# Mutational analysis of an antibody Fv against a VOC domain protein

The target was a VOC domain-containing protein from Actinomycetota, possibly a single domain of a longer chain.

Target sequence: MFRIRHLTFDCGDPGALADFWCAALGYRRTELGDQHVAEAIPPEGVQAPALLFIKVPEPKTAKNRLHVDLAVADRDAVVQRMLDLGATKVGEYDEWGTQWVTLRDLEGNEVCVAQDPRFSEG

Starting Fv, numbered sequentially along each chain: VH: EVQLVESGGGLVQPDGSLRLSCAVSGYTSLKIIPLNWIRQAPGKGLEWVASVYYNGRTNYNPSVKGRITISRDDSKNTFYLQMNSLRAEDTAVYYCARNELLDLVVPIAVWGQGTLVTVSS VL: DIQLTQSPSSLSASVGDRVTITCRASQSLSPSQTNRLNWYQQKPGKAPKLLIYAASSLQSGVPSRFSGSGSGTDFTLTISSLQPEDFATYYCQQRYLQRYTFGQGTKVEIK

Co-folded model of the target and the binder:
Amino acid sequence: MFRIRHLTFDCGDPGALADFWCAALGYRRTELGDQHVAEAIPPEGVQAPALLFIKVPEPKTAKNRLHVDLAVADRDAVVQRMLDLGATKVGEYDEWGTQWVTLRDLEGNEVCVAQDPRFSEG
Amino acid sequence: EVQLVESGGGLVQPDGSLRLSCAVSGYTSLKIIPLNWIRQAPGKGLEWVASVYYNGRTNYNPSVKGRITISRDDSKNTFYLQMNSLRAEDTAVYYCARNELLDLVVPIAVWGQGTLVTVSS
Amino acid sequence: DIQLTQSPSSLSASVGDRVTITCRASQSLSPSQTNRLNWYQQKPGKAPKLLIYAASSLQSGVPSRFSGSGSGTDFTLTISSLQPEDFATYYCQQRYLQRYTFGQGTKVEIK
Repeated sequence: MFRIRHLTFDCGDPGALADFWCAALGYRRTELGDQHVAEAIPPEGVQAPALLFIKVPEPKTAKNRLHVDLAVADRDAVVQRMLDLGATKVGEYDEWGTQWVTLRDLEGNEVCVAQDPRFSEG
Repeated sequence: EVQLVESGGGLVQPDGSLRLSCAVSGYTSLKIIPLNWIRQAPGKGLEWVASVYYNGRTNYNPSVKGRITISRDDSKNTFYLQMNSLRAEDTAVYYCARNELLDLVVPIAVWGQGTLVTVSS
Repeated sequence: DIQLTQSPSSLSASVGDRVTITCRASQSLSPSQTNRLNWYQQKPGKAPKLLIYAASSLQSGVPSRFSGSGSGTDFTLTISSLQPEDFATYYCQQRYLQRYTFGQGTKVEIK
């Protein structure tokens, strides 16, 4: 038996990227952190991996070959909040019976956001 | 706790240039929160001018695009509005204003006191 | 783009009066767009101050006599019992496609 402990982001500014994801998803910063690392955990009662952000010198140069797909209670609210915080929109898609929006976070990481079918449409 | 202080306003001739500054002080939390410039012509309403995000991305009101540039200098915790080819309709009080994360939304919530730009011959 | 039209453009009222200001959007706002409908107060010579965010949420430190409501195209700001410090200009504001739009303002004056 196992679980995914962290989704880890290599990034230029761990604190800023952690703050973005916390503001976007309601994750909370932990006490782990300095200029080289930051951690965020999901809200109480939410079963999801923690997020870890590690400073690296390399910039992103190409599309991520692994990216996060979010199933959320209110897709449009989450997308708009990410945009309000400086994310950019890549596009809207409707494939395989699923509708989603692809964004890039503050460091250009692709993320897809879709309505979780277990929640009412918002 | 967060304070915004604008500077750089004044009298300028038509087709002139001016750079406004917004110094941010008093708080060290979410540095990713965007900063905006909003202006108000004498006796008129509020008009959004530009926004800048932590990652350097910018948005502009179409009415000013091409003449106005917003930027940030994180080392000085300062934001700028560079205005070129100024015209009489650019006469206004210019406010810098910061968003806040409130519940699940990000409204413009903290305003500076404004700086007056007067464009006259 | 979404345009916001306030009415009335100005009004005169007495201390203790109930005041209602309307803000009409040029097209119907979805629930997530309603969460970006805000109200500001501006006194002469001063910067605007946030009163209401997300159509109906009261900003910290704002007196409870202020309230906001509405959905779709029609939004209201209500002052239940006008006080001397409430004589000001009020603006609604919306964010759509990463652009901010303000209503033209409603000036509330002493009768």

The site was largely helical. One side comprised target D13, A16, D19, F20, A23 and L106. The other ran from target D76 to T88 and included the acidic D84, the hydrophobic L85 and the loop backbone of G86 and A87. All structures were predicted, and every binding outcome was inferred from them rather than measured.

## CDR-H2 and the light-chain contacts with target D84

In step 1, the binder was altered by heavy-chain Y54E/light-chain R36K, and its predicted grip loosened greatly. Heavy-chain Y54 had hydrogen-bonded to target D13 and rested against A16, while light-chain R36 had lain against target Q80 and formed a salt bridge with D84. The variant could not be placed reliably. Repulsion between the new glutamate and target D13 was plausible, but neither mutation was isolated.

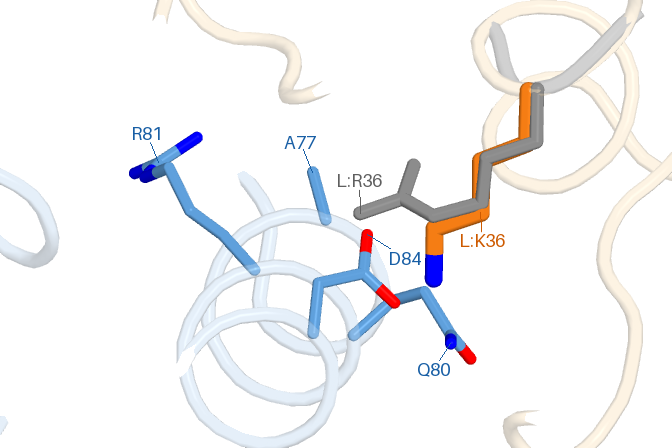
Light-chain R36K is overlaid on the parent pose near target Q80 and D84, with the old side chain gray, the new one orange and target residues blue. Each close-up shows one of several predicted models, with close polar atoms joined by dashes; a bond that most other predictions lack is treated as absent in the text.

In step 2, the sequence containing heavy-chain Y53A was predicted to bind far more loosely. The tyrosine had covered target L85 and G86, and without it no dependable binding mode emerged. Alanine was probably too small to fill that space.

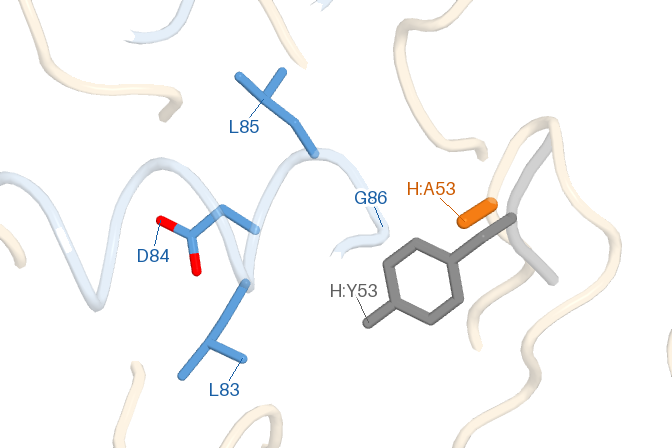
Heavy-chain Y53A is shown beside target L85 and G86.

In step 3, light-chain R95Y/Q98F was predicted to weaken binding sharply. Light-chain R95 had formed a salt bridge with target D84, whereas Q98 had only grazed target L83 and A87. The new contacts were uncertain. Tyrosine could not supply the lost charge, although the bulky phenylalanine may also have contributed.

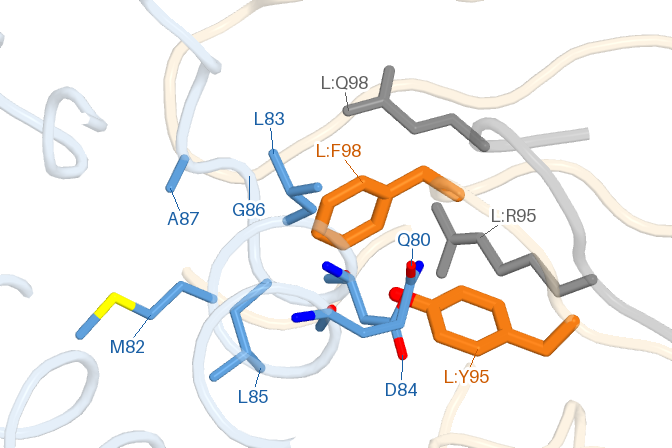
Light-chain R95Y/Q98F is overlaid on the parent pose near target L83, D84 and A87.

In step 4, the heavy-chain Y54A/R57K variant was built from the parent sequence and was modelled as the weaker binder. Alanine gave up the contacts with target D13 and A16 and merely brushed L106. Lysine kept the arginine's contact with target T88 and its hydrogen bond to the A87 backbone, but lost those with G86. Elsewhere, heavy-chain I32 traded target L106 for L85, and the backbone of heavy-chain D103 bonded to target R81, apparently without offsetting the losses.

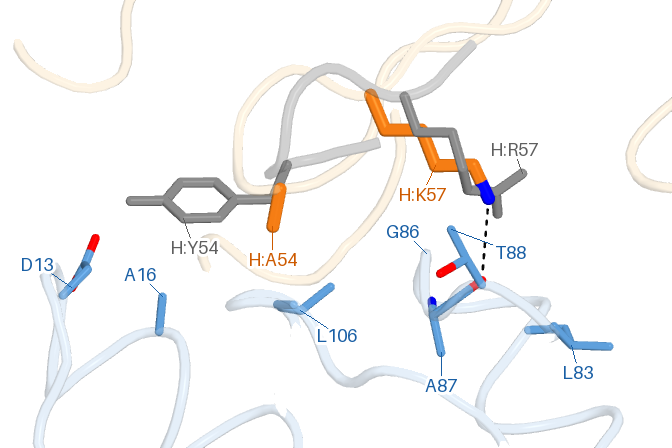
Heavy-chain Y54A/R57K is shown with target D13, A16, G86, A87 and T88.

In step 5, heavy-chain Y53N/L104Q left the parent sequence as much the better predicted binder. Heavy-chain Y53 had contacted target L85 and G86, and heavy-chain L104 had met target R81 through packing and a backbone hydrogen bond. The variant's position was unresolved. Both mutations replaced hydrophobic surface with polar amides, and the outcome was consistent with the need for a ring suggested by step 2.

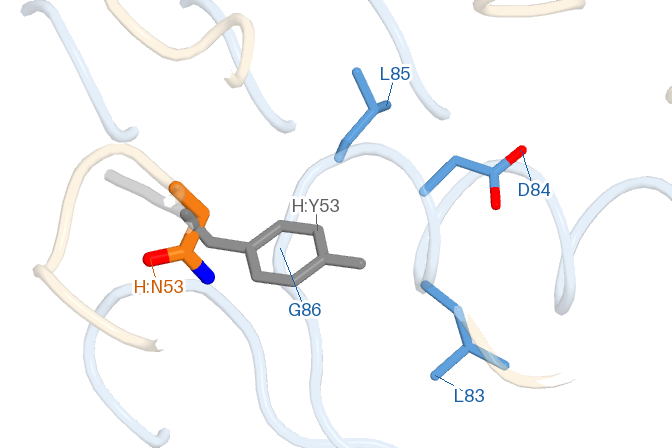
Heavy-chain Y53N is shown beside target L85 and G86.

In step 6, the binder was altered by heavy-chain L30S/light-chain R95K, and its predicted grip tightened. Leucine had pressed against target D19, which serine scarcely reached. Lysine preserved the salt bridge to target D84 without the arginine's packing. A small polar residue may have suited the acidic D19 better, but the two effects could not be separated. This variant became the parent sequence.

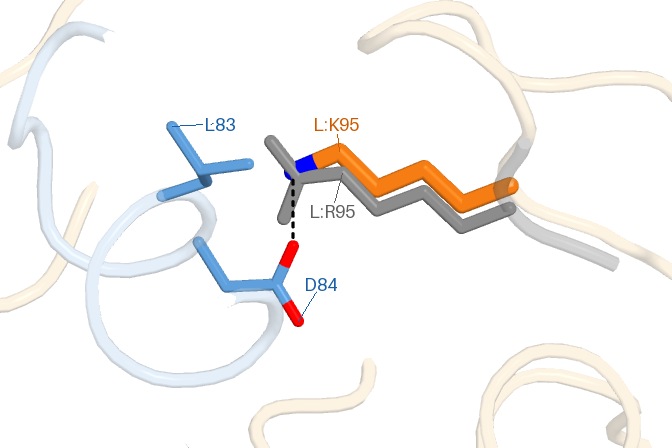
Light-chain R95K is shown with target L83 and D84.

## The heavy-chain loops around target D13

In step 7, the sequence containing heavy-chain Y54F was predicted to bind about as tightly as the parent sequence, and it was not kept. The ring stayed against target A16 but lost its hydrogen bond to D13, while heavy-chain S30 gained one to target D19. The tyrosine hydroxyl therefore seemed dispensable.

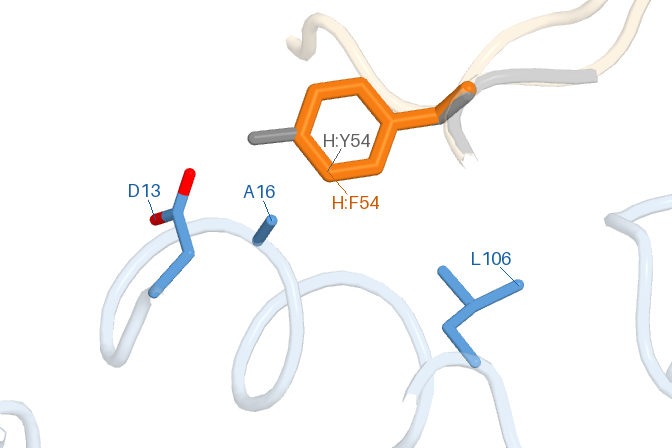
Heavy-chain Y54F is shown with target D13, A16 and L106.

In step 8, heavy-chain Y54D was predicted to weaken binding severely, and no trustworthy complex was obtained. The mutation removed the ring from target A16 and, in the parent geometry, would have set a negative charge near target D13. Together with step 7, this suggested that the position favored an aromatic ring and tolerated an acid poorly.

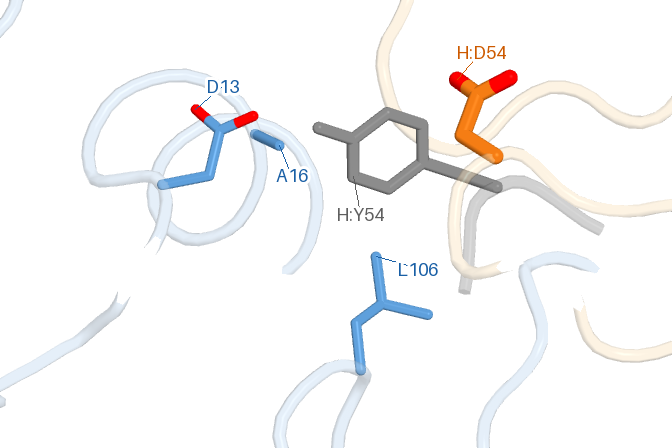
Heavy-chain Y54D is overlaid on the parent pose near target D13 and A16.

In step 9, the heavy-chain Y54N/R57T variant was modelled as a far weaker binder. In the parent sequence, the tyrosine had contacted target D13 and A16, and the arginine by now rested only on target T88. The variant had no well-defined orientation. Loss of the ring may have been costly even without an added acid, though the threonine could have shared responsibility.

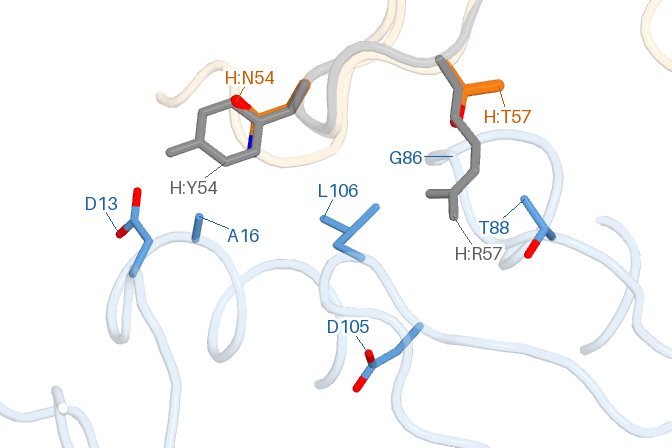
Heavy-chain Y54N/R57T is overlaid on the parent pose near target D13, A16 and T88.

In step 10, heavy-chain K31Y/V105W left the parent sequence far ahead in predicted binding. Heavy-chain K31 had formed a salt bridge with target D13 and touched A16, whereas heavy-chain V105 had made no consistent contact. The variant could not be positioned with confidence. The lost charge pair, crowding by tryptophan, or both could have accounted for this.

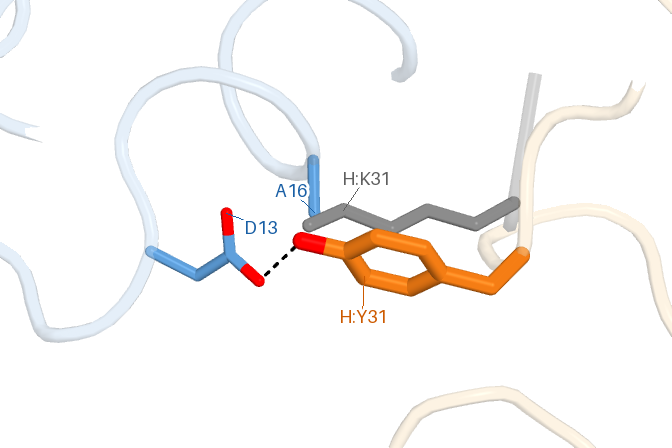
Heavy-chain K31Y is shown with target D13 and A16.

## The target G86 loop and the edge near D19

In step 11, the binder was altered by heavy-chain R57N/light-chain K95Y, and its predicted grip loosened. Asparagine exchanged the contact with target T88 for a hydrogen bond to the G86 backbone. Tyrosine lay against target D84 but could not replace the salt bridge. Light-chain R36 also lost a hydrogen bond to target Q80, while heavy-chain S30 engaged target D19. As in step 3, the missing positive charge was a likely but unisolated cause.

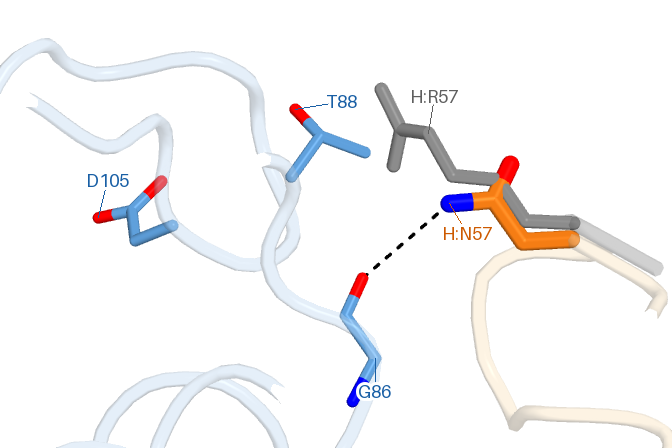
Heavy-chain R57N is shown with target G86 and T88.

In step 12, the sequence containing heavy-chain S29T bound with essentially unchanged predicted tightness and was not retained. Serine had only skimmed target D19, and threonine made no stable contact, as suited a peripheral position. Heavy-chain S30 bonded to target D19 and light-chain Q98 settled against target L83, without evident benefit.

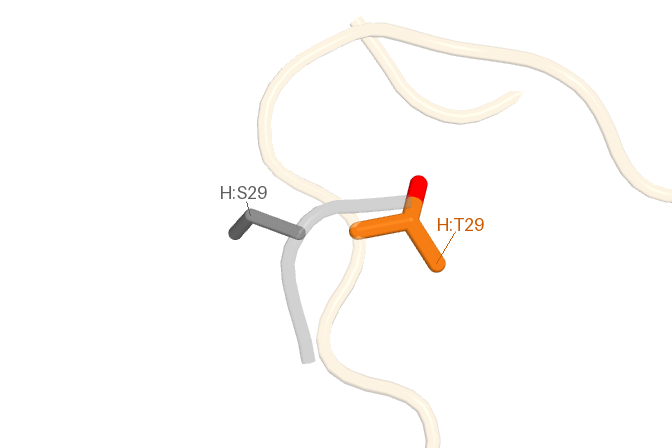
Heavy-chain S29T is shown with no target residue near enough to be drawn.

In step 13, heavy-chain R57Q/L104F was predicted to strengthen binding. Glutamine replaced the packing on target T88 with a hydrogen bond to the G86 backbone. Phenylalanine retained the leucine's packing and backbone hydrogen bond with target R81, and heavy-chain S30 bonded to target D19. An amide is a natural partner for exposed backbone, but similar bonds had appeared in step 11, so the contacts did not fully explain the gain. Both mutations entered the parent sequence.

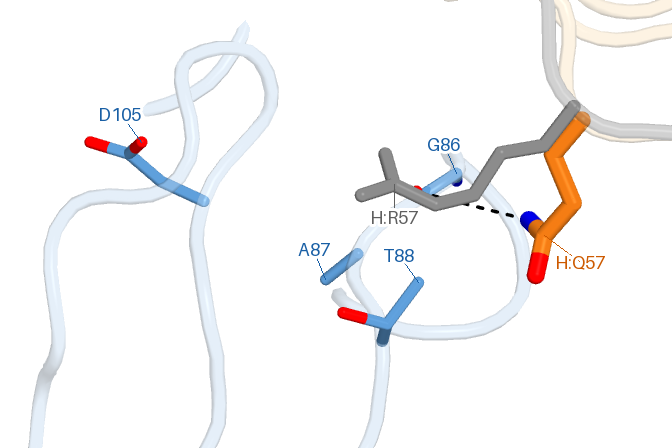
Heavy-chain R57Q is shown with target G86, A87 and T88.

## Along the target surface from D74 to L85

In step 14, the light-chain N35R variant was modelled as neither clearly stronger nor weaker, and the parent sequence was retained. Asparagine had made no persistent contact, whereas arginine formed a salt bridge with target D74. At the rim of a site, such a pair may gain little over its interactions with water.

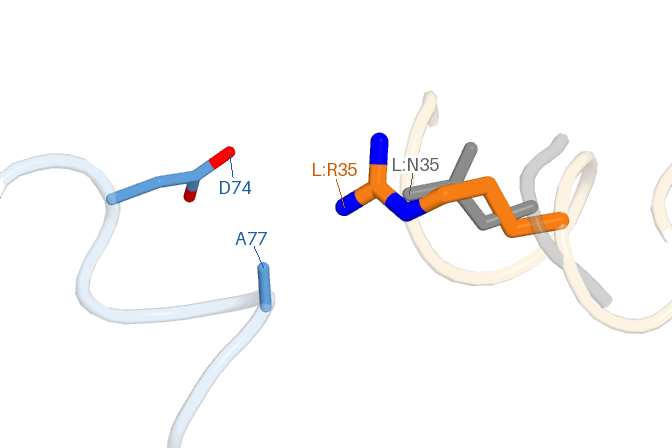
Light-chain N35R is shown with target D74 and A77.

In step 15, heavy-chain I33F was predicted to outperform the parent sequence as a binder. Isoleucine had hardly reached target L85, but phenylalanine packed against it. The larger hydrophobic side chain probably filled a gap, outweighing the lost packing between heavy-chain F104 and target R81. The mutation was kept.

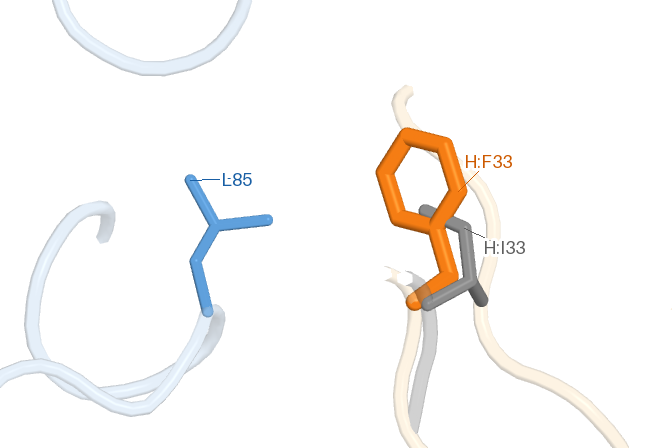
Heavy-chain I33F is shown beside target L85.

## The interface as a whole

The best design combined heavy-chain L30S/I33F/R57Q/L104F with light-chain R95K. It had a confidently modelled interface and was predicted to bind far better than the starting Fv.

Final sequence: VH: EVQLVESGGGLVQPDGSLRLSCAVSGYTSSKIFPLNWIRQAPGKGLEWVASVYYNGQTNYNPSVKGRITISRDDSKNTFYLQMNSLRAEDTAVYYCARNELLDFVVPIAVWGQGTLVTVSS VL: DIQLTQSPSSLSASVGDRVTITCRASQSLSPSQTNRLNWYQQKPGKAPKLLIYAASSLQSGVPSRFSGSGSGTDFTLTISSLQPEDFATYYCQQKYLQRYTFGQGTKVEIK

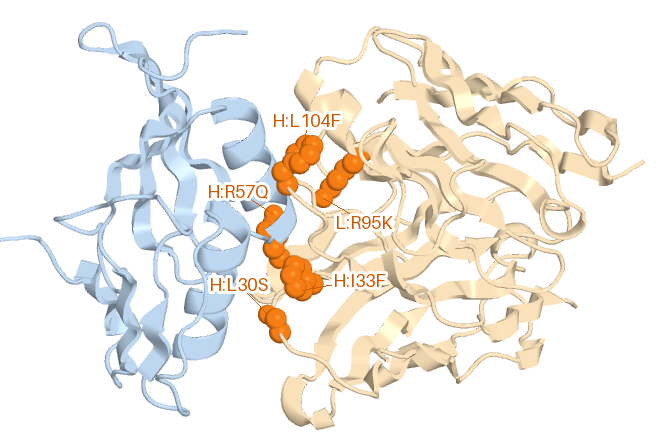
The final complex is shown with the target pale blue, the binder pale orange and side chains that differ from the start as orange spheres.

The predictions favored hydrophobic cover over target L85, supplied by aromatic rings at heavy-chain positions 33 and 53 alongside heavy-chain V106. They also favored a ring, either tyrosine or phenylalanine, at heavy-chain position 54 against target A16. Heavy-chain I32, which was never varied, filled the adjoining patch.

Around this core, the favored designs kept positive charges opposite the target's acids: heavy-chain K31 at target D13, and light-chain R36 and K95 at target D84. They carried a small polar residue at heavy-chain position 30 near target D19, glutamine at heavy-chain position 57 for the target G86 backbone, and phenylalanine at heavy-chain position 104 by target R81. These surrounding preferences rested on paired mutations and were less certain.

The predictions argued against small or non-aromatic polar replacements at heavy-chain positions 53 and 54, an acid beside target D13, and tyrosine in place of the salt-bridging residues. An extra salt bridge at the rim brought no clear predicted gain, whereas closer packing on target L85 did.